# Shaping a minibinder for a Slackia protein

The starting design is a helical minibinder of 63 residues that lies mainly against the C-terminal helices of its target, the nitrous oxide-stimulated promoter protein from Slackia.

Target sequence: MVDHEKRSENSVDKTVERTYERLGKRIRDRFSDKAVARDIVTLGGMTEIYCADHHDPSERVPFESEATKAGVYPTRKIPSLCPSCAAHLRYGETRRALCRREPRPSCKTCANHCYEPEEAAWQRMAMAYAGPRALFRGHAIEAVRHLIQTRLR

Starting binder sequence: QEFEEFLRLLRRALESPEGFIELIEFIQRAMERGDPELLRRMEQRIVRSREFRDFWANLWDNL

Predicted structure:
């Protein structure tokens, strides 16, 4: 487990770069989809909760990605992240943008846009940490409320 | 008093999505009142709950 986040950082960002080289137009076109944008912002908020509690404040900087450049995040919701968490978020942004499933209970049957196993494991871990804490951290509670109302009804 | 109500709503949240929304609304009202000790106690209880751990881990599957 030691250095998993650092090792994944370098590999993850290279995977993201290759994904944009192949599919960038499709990804960027999806940034205007309201559901995609909302889910991306939610991923950012959850990632920030995890990062803030686990990583040195001196390493956390305002997040930058193709999505931030496209205006997907309201300015007040741009997370501050260390390089490792930023790489994970960039990866998650591409996967959410490429997913065209209209609402679904699971990504397991998605043929082309599922997370690689290590990234899925990271996301499960980060979400399990951030989810309960999001109930008590400002604007993140609204994201949880929305997920409950739309997924479990 | 209020913590006891929270515990009741927490159990309801495990039973249904509607119960979970009631819990969320209770927490939002506590945040609006600015009761940091109550909020801290509620957070510690939820974070330590094994019943919710799998729920949170699985939330990502639909994000």
């Amino acid at each position: 487990m030691v250095d998993h986040e650092k090792r994944s950082e370098n590999s993850v960002d290279k995977t993201v770069e290759r994904t944009y080289e192949r599919l960038g137009k499709r990804i960027r076109d999806r940034f205007s989809d309201k559901a995609v944008a909302r889910d991306i912002v939610t991923l950012g908020g959850m990632t920030e909760i995890y990062c803030a509690d686990h990583h040195d404040p001196s390493e956390r900087v305002p997040f930058e990605s193709e999505a931030t450049k496209a205006g997907v995040y309201p300015t007040r919701k741009i997370p501050s992240l260390c390089p490792s968490c930023a790489a994970h978020l960039r990866y998650g942004e591409t996967r959410r943008a490429l997913c065209r499933r209209e609402p679904r209970p699971s990504c397991k049957t998605c043929a082309n846009h599922c997370y690689e196993p290590e990234e899925a494991a990271w996301q499960r871990m980060a979400m399990a940490y951030a989810g309960p804490r999001a109930l008590f951290r400002g604007h993140a509670i609204e994201a949880v409320r929305h997920l409950i109302q739309t997924r479990l009804r | 008093q209020e913590f006891e109500e929270f515990l009741r709503l927490l159990r309801r949240a495990l039973e249904s999505p509607e119960g979970f929304i009631e819990l969320i609304e209770f927490i939002q009202r506590a945040m609006e009142r600015g009761d940091p000790e109550l909020l801290r106690r509620m957070e510690q209880r939820i974070v330590r709950s094994r019943e919710f751990r799998d729920f949170w881990a699985n939330l990502w599957d639909n994000l």

Binder helix 2 covers the target's nonpolar Leu135, Ile141 and Ile148 and forms a salt bridge with its Arg145. Helix 3 gathers around target Phe136, while helix 4 reaches from target Leu152 across to Met127 and Arg124.

All structures and outcomes here are computed predictions, untested by experiment. Each candidate carries one or more swaps in the binder and is compared with the running best, initially the starting design.

## Helices 2 and 4 on the nonpolar surface

The first candidate, Met31Gln, changes a helix 2 residue that only grazes target Leu135, Phe136, Gly138 and Ile141. The swap is predicted to be neutral, so Met31 stays. Glutamine hydrogen-bonds to the backbone of target Phe136, but binder Leu39 loses contact with that residue, perhaps cancelling the gain.

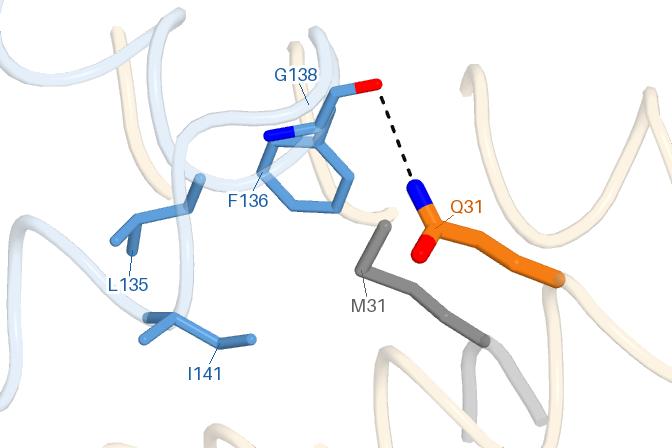
Met31Gln, with the old side chain in gray, the new in orange, and target Leu135, Phe136, Gly138 and Ile141 in blue. The close-ups each come from a single predicted structure, whose polar contacts are dashed; only those that persist from model to model count as bonds in the text.

Trp60Phe and Asn62Arg come together in helix 4. Trp60 rests against target Tyr115, Ala120, Gln123, Arg124 and Met127, while Asn62 brushes Arg104, Pro105 and Arg151. The pair is predicted to strengthen binding and becomes the running best. Phe60 meets target Met46, Met127, Gly131 and Leu147, a less polar setting. Arg62 touches target Ser106 and forms backbone-mediated hydrogen bonds with Arg104 and Arg151. Either swap, or both, could be responsible.

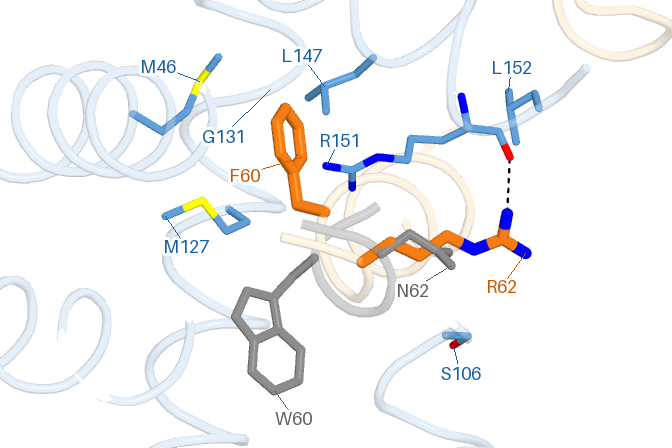
Trp60Phe and Asn62Arg among target residues including Met46, Ser106, Met127, Leu147 and Arg151.

Phe20Tyr adds a hydroxyl to a helix 2 ring that leans on target Ile148. This is expected to hurt, and Phe20 is kept. Tyrosine contacts target Leu135 and Ile148, but binder Trp56 trades Leu135 for other partners, and Phe60 leaves target Met46 and Gly131. Accommodating a polar group here may disturb the neighboring rings.

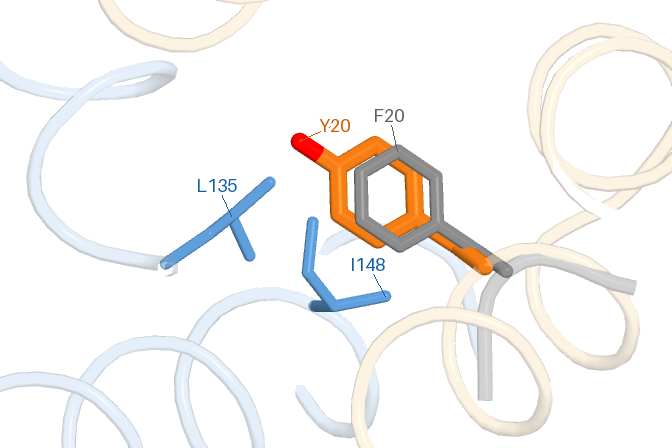
Phe20Tyr beside target Leu135 and Ile148.

Trp56Phe shrinks the helix 4 ring lying on target Gly131, Pro132, Leu135 and Val144. Predicted to be beneficial, it is carried forward. Phenylalanine keeps the same partners, while binder Ile46, Phe55 and Ala57 gain contacts with target Leu135, Ile148 and Arg124, respectively. The smaller ring may let the helices settle more snugly, outweighing the loss of hydrogen bonds from binder Asp61.

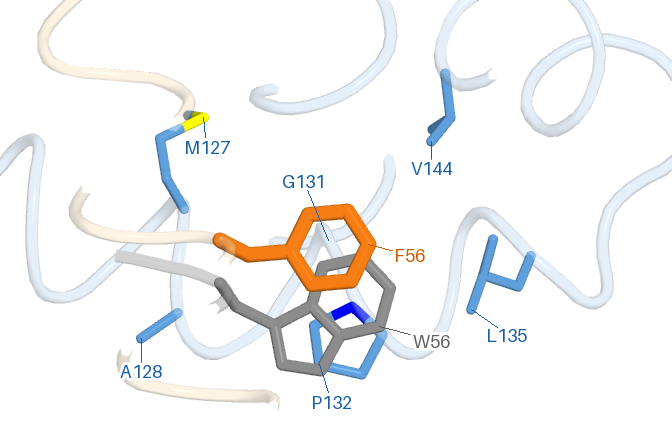
Trp56Phe with target Met127, Ala128, Gly131, Pro132, Leu135 and Val144.

Phe20Arg replaces the ring that now touches both Leu135 and Ile148 of the target. Binding is predicted to weaken greatly, and the swap is dropped. Arginine retains only Ile148, and binder Pro17 and Ile21 lose contacts too. Taken with the tyrosine result, this suggests that the patch prefers a wholly nonpolar side chain, with charge especially costly.

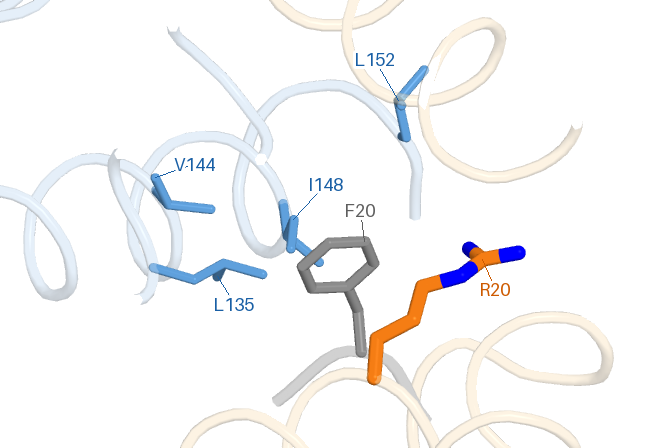
Phe20Arg near target Leu135, Val144, Ile148 and Leu152.

## Helices 2 and 3 beside the target's arginines

Val47Thr alters a helix 3 residue resting on target Arg133. The predicted effect is neutral, leaving the running best unchanged. Threonine keeps the contact, probably because its branched shape resembles valine's.

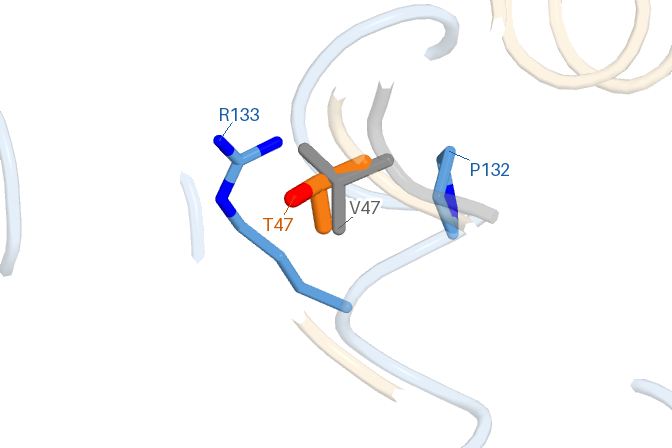
Val47Thr next to target Pro132 and Arg133.

Ile24Ala trims a helix 2 side chain nestled among target Leu135, Ile141, Val144 and Arg145. The candidate is predicted to be strongly deleterious and is set aside. Alanine reaches only Ile141, binder Ile21 loses target Ile148, and binder Gln28 loses target Ile141 and Glu142. Isoleucine's bulk seems to seat this whole stretch of helix.

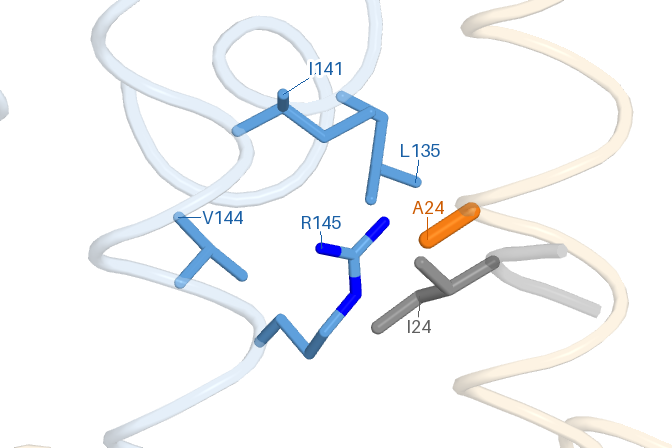
Ile24Ala amid target Leu135, Ile141, Val144 and Arg145.

Glu25Asp shortens the acid that pairs with target Arg145. Little change in binding is expected, so Glu25 remains. Aspartate forms the same salt bridge, plausibly because the flexible arginine can adjust to either length.

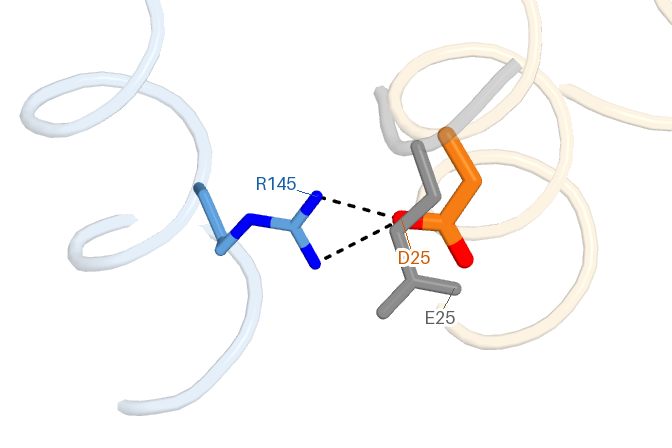
Glu25Asp opposite target Arg145.

## The end of helix 4 and other polar positions

The next candidate combines Leu59Gln and Arg62Gln. Leu59 lies against target Leu147 and Leu152, while Arg62 contacts target Ser106 and hydrogen-bonds with Arg151. Together the swaps are predicted to be neutral, and neither is retained. Gln59 has no stable target partner, and Gln62 merely rests on Arg151. The contacts do not explain why these losses are tolerated.

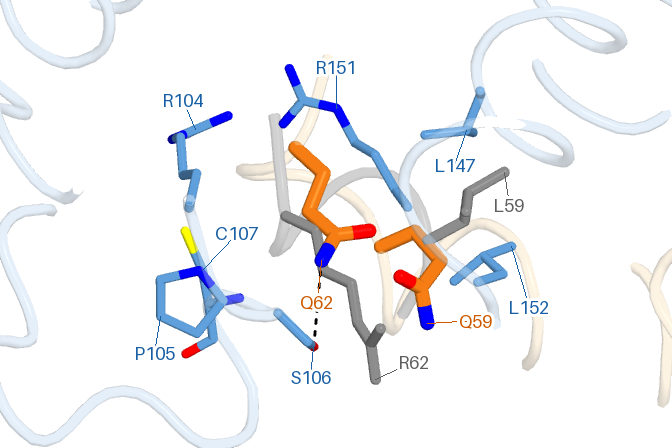
Leu59Gln and Arg62Gln with target residues including Ser106, Leu147, Arg151 and Leu152.

Glu43Val removes a charge from a helix 3 position touching target Phe136. It is expected neither to help nor to hurt, and Glu43 stays. Valine also touches the ring, suggesting that side-chain carbons suffice here. Elsewhere, binder Asp61 exchanges its salt bridge with target Arg124 for a hydrogen bond to the Lys108 backbone.

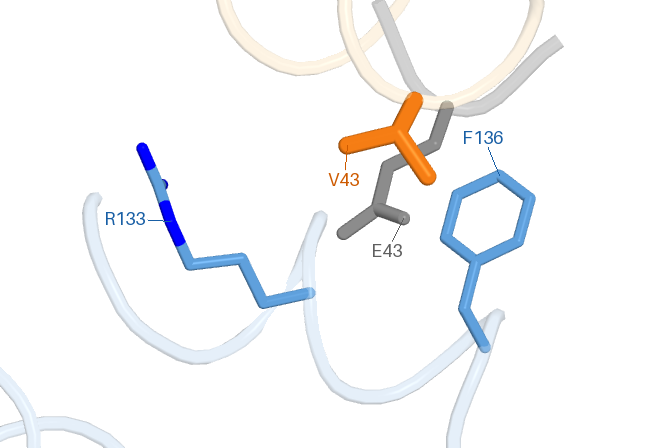
Glu43Val beside target Arg133 and Phe136.

Arg62Met puts an uncharged chain in place of the arginine at target Ser106 and Arg151. Predicted binding is about the same, so arginine is kept. Methionine lies along Arg151, and its backbone hydrogen-bonds to target Arg104. A positive charge appears unnecessary at this position.

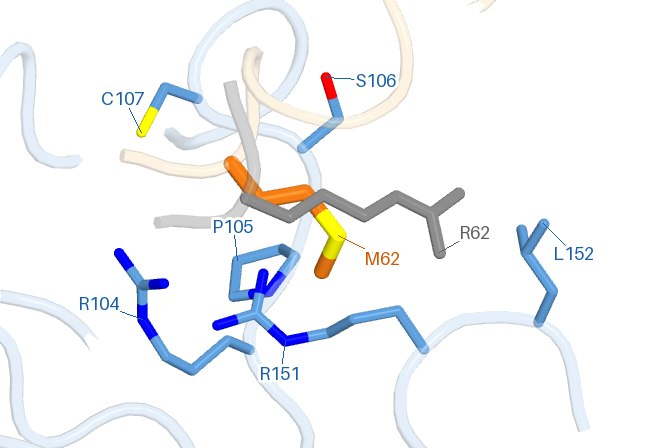
Arg62Met near target Arg104, Pro105, Ser106, Cys107, Arg151 and Leu152.

Gln28Met changes a helix 2 residue that touches target Ile141 and hydrogen-bonds to Glu142 and Arg145. The prediction is neutral, and the running best stands. Methionine lies against Ile141 and Glu142, so added packing may offset the missing hydrogen bonds.

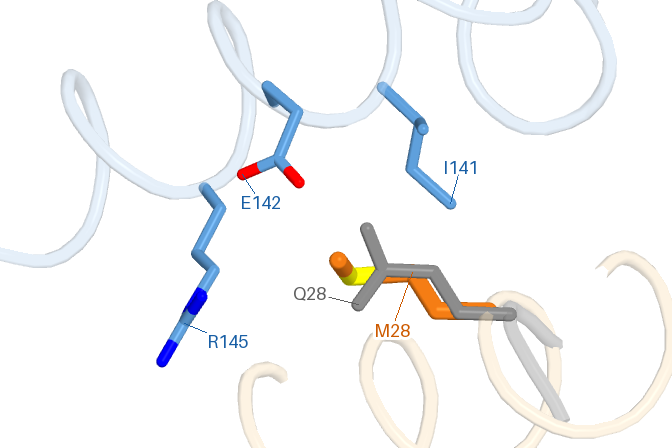
Gln28Met with target Ile141, Glu142 and Arg145.

## Along the target from Ala128 to the C terminus

Arg53Ala removes a long, charged helix 4 side chain that only skims target Ala128 and Pro132. The swap is expected to help and joins the running best. Alanine skims the same residues, so direct contacts offer no explanation. One possibility is less repulsion from this arginine-rich target, and another is alanine's strong preference for helices.

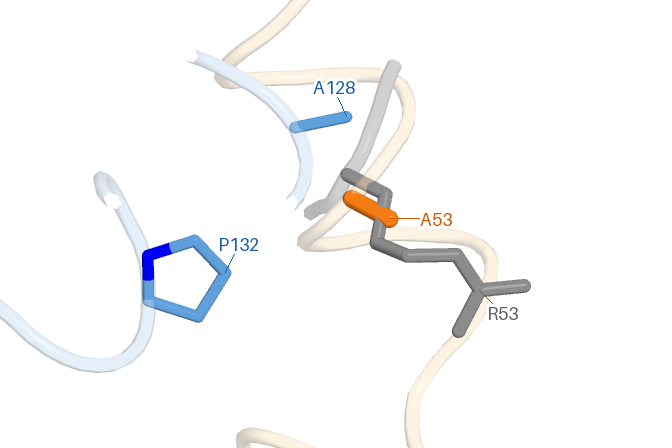
Arg53Ala near target Ala128 and Pro132.

Glu43Gly deletes a side chain that rests on target Phe136 and now also forms a salt bridge with Arg137. This candidate is predicted to weaken binding and is discarded. Glycine scarcely reaches Phe136 and cannot form the bridge. Since valine was tolerated earlier, lost packing or a more flexible helix is a likelier cause than lost charge alone.

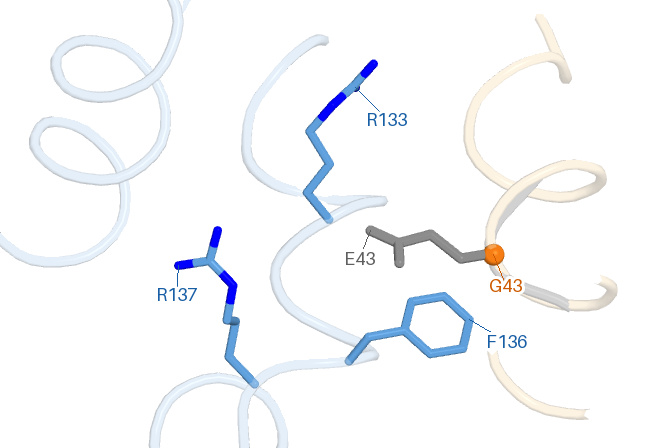
Glu43Gly with target Arg133, Phe136 and Arg137.

Ile21Leu moves the branch point of a helix 2 side chain touching target Arg145, Ile148 and Gln149. No appreciable effect is predicted, and Ile21 remains. Leucine keeps those partners, suggesting that size and nonpolar character matter more than exact shape.

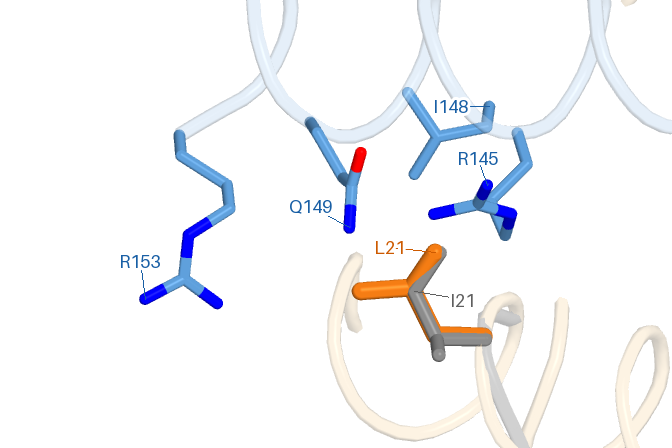
Ile21Leu alongside target Arg145, Ile148, Gln149 and Arg153.

Val47Thr returns on the updated running best, where valine still contacts target Arg133. It is again predicted to be neutral and is not adopted. Threonine preserves the contact, its hydroxyl apparently making little difference.

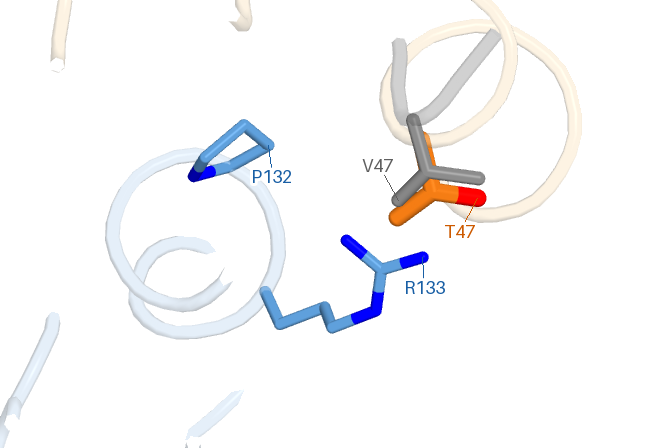
Val47Thr in the later background, with target Pro132 and Arg133.

Ile46Val takes a carbon from a helix 3 residue set against target Pro132, Leu135 and Phe136. Binding is expected to hold steady, and Ile46 stays. Valine loses Leu135 but keeps Pro132 and Phe136, which seem to be enough.

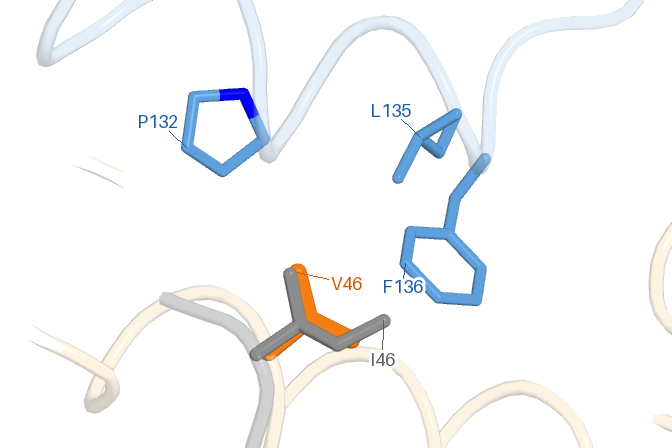
Ile46Val beside target Pro132, Leu135 and Phe136.

Ile24Arg introduces a charge where isoleucine now meets target Ile141, Val144 and Arg145. It is expected to hurt badly, so isoleucine is retained. Arginine still touches Ile141 and Arg145 but brings its positive charge close to the latter's, and binder Ile21 and Ile27 lose contacts. As with alanine, the nonpolar fit probably suffers, here compounded by repulsion.

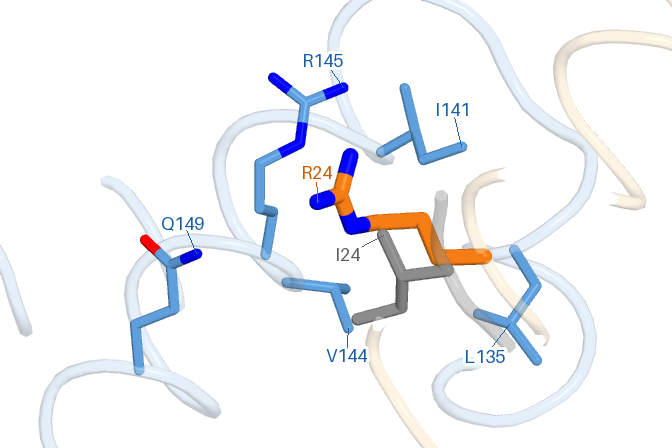
Ile24Arg among target Leu135, Ile141, Val144, Arg145 and Gln149.

Ala53Tyr places a large ring where alanine hardly reaches target Ala128 and Pro132. The swap is predicted to be neutral, and Ala53 stays. Tyrosine rests on Ala128, while binder Ala57 loses target Arg124. That both small and large uncharged residues serve suggests that arginine's drawback was its charge.

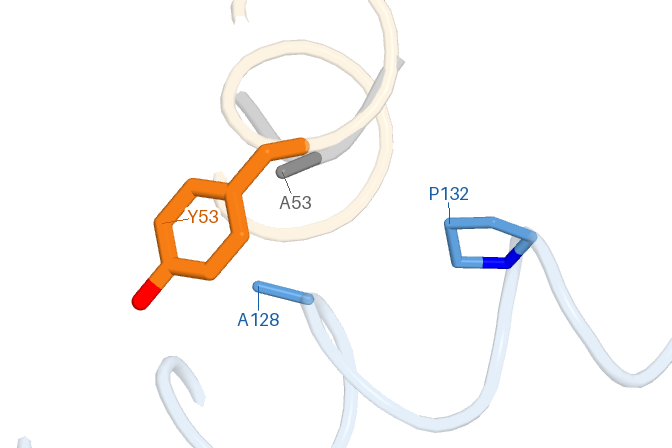
Ala53Tyr near target Ala128 and Pro132.

## The interface as a whole

The overall best design carries Arg53Ala, Trp56Phe, Trp60Phe and Asn62Arg, all in helix 4. It is predicted to bind far better than the start, and its interface is modelled with confidence.

Final binder sequence: QEFEEFLRLLRRALESPEGFIELIEFIQRAMERGDPELLRRMEQRIVRSREFADFFANLFDRL

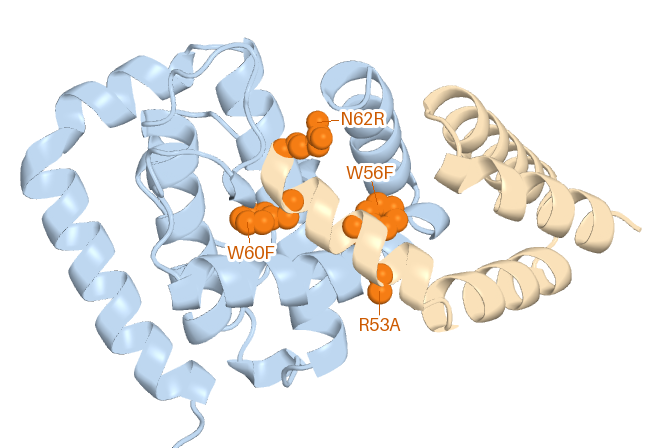
The final complex, with the target in pale blue, the binder in pale orange and side chains that differ from the start as orange spheres.

The predictions favor a binder that covers the target's Leu135, Ile141, Val144 and Ile148 with well-fitted nonpolar side chains. Binder Phe20 and Ile24 are the clearest anchors, and phenylalanine suits position 56 better than tryptophan. Phe60, which ends up against target Tyr115, Gln123, Arg124 and Met127, is favored together with Arg62, although that arginine is replaceable.

Around this core, the models prefer an uncharged residue at binder position 53 and a side chain at 43 that reaches target Phe136. Either acid at 25 pairs with target Arg145, and positions 21, 46 and 47 accept conservative swaps. The changes predicted to be worth avoiding are a hydroxyl or positive charge at 20, a very small or positive residue at 24, and glycine at 43.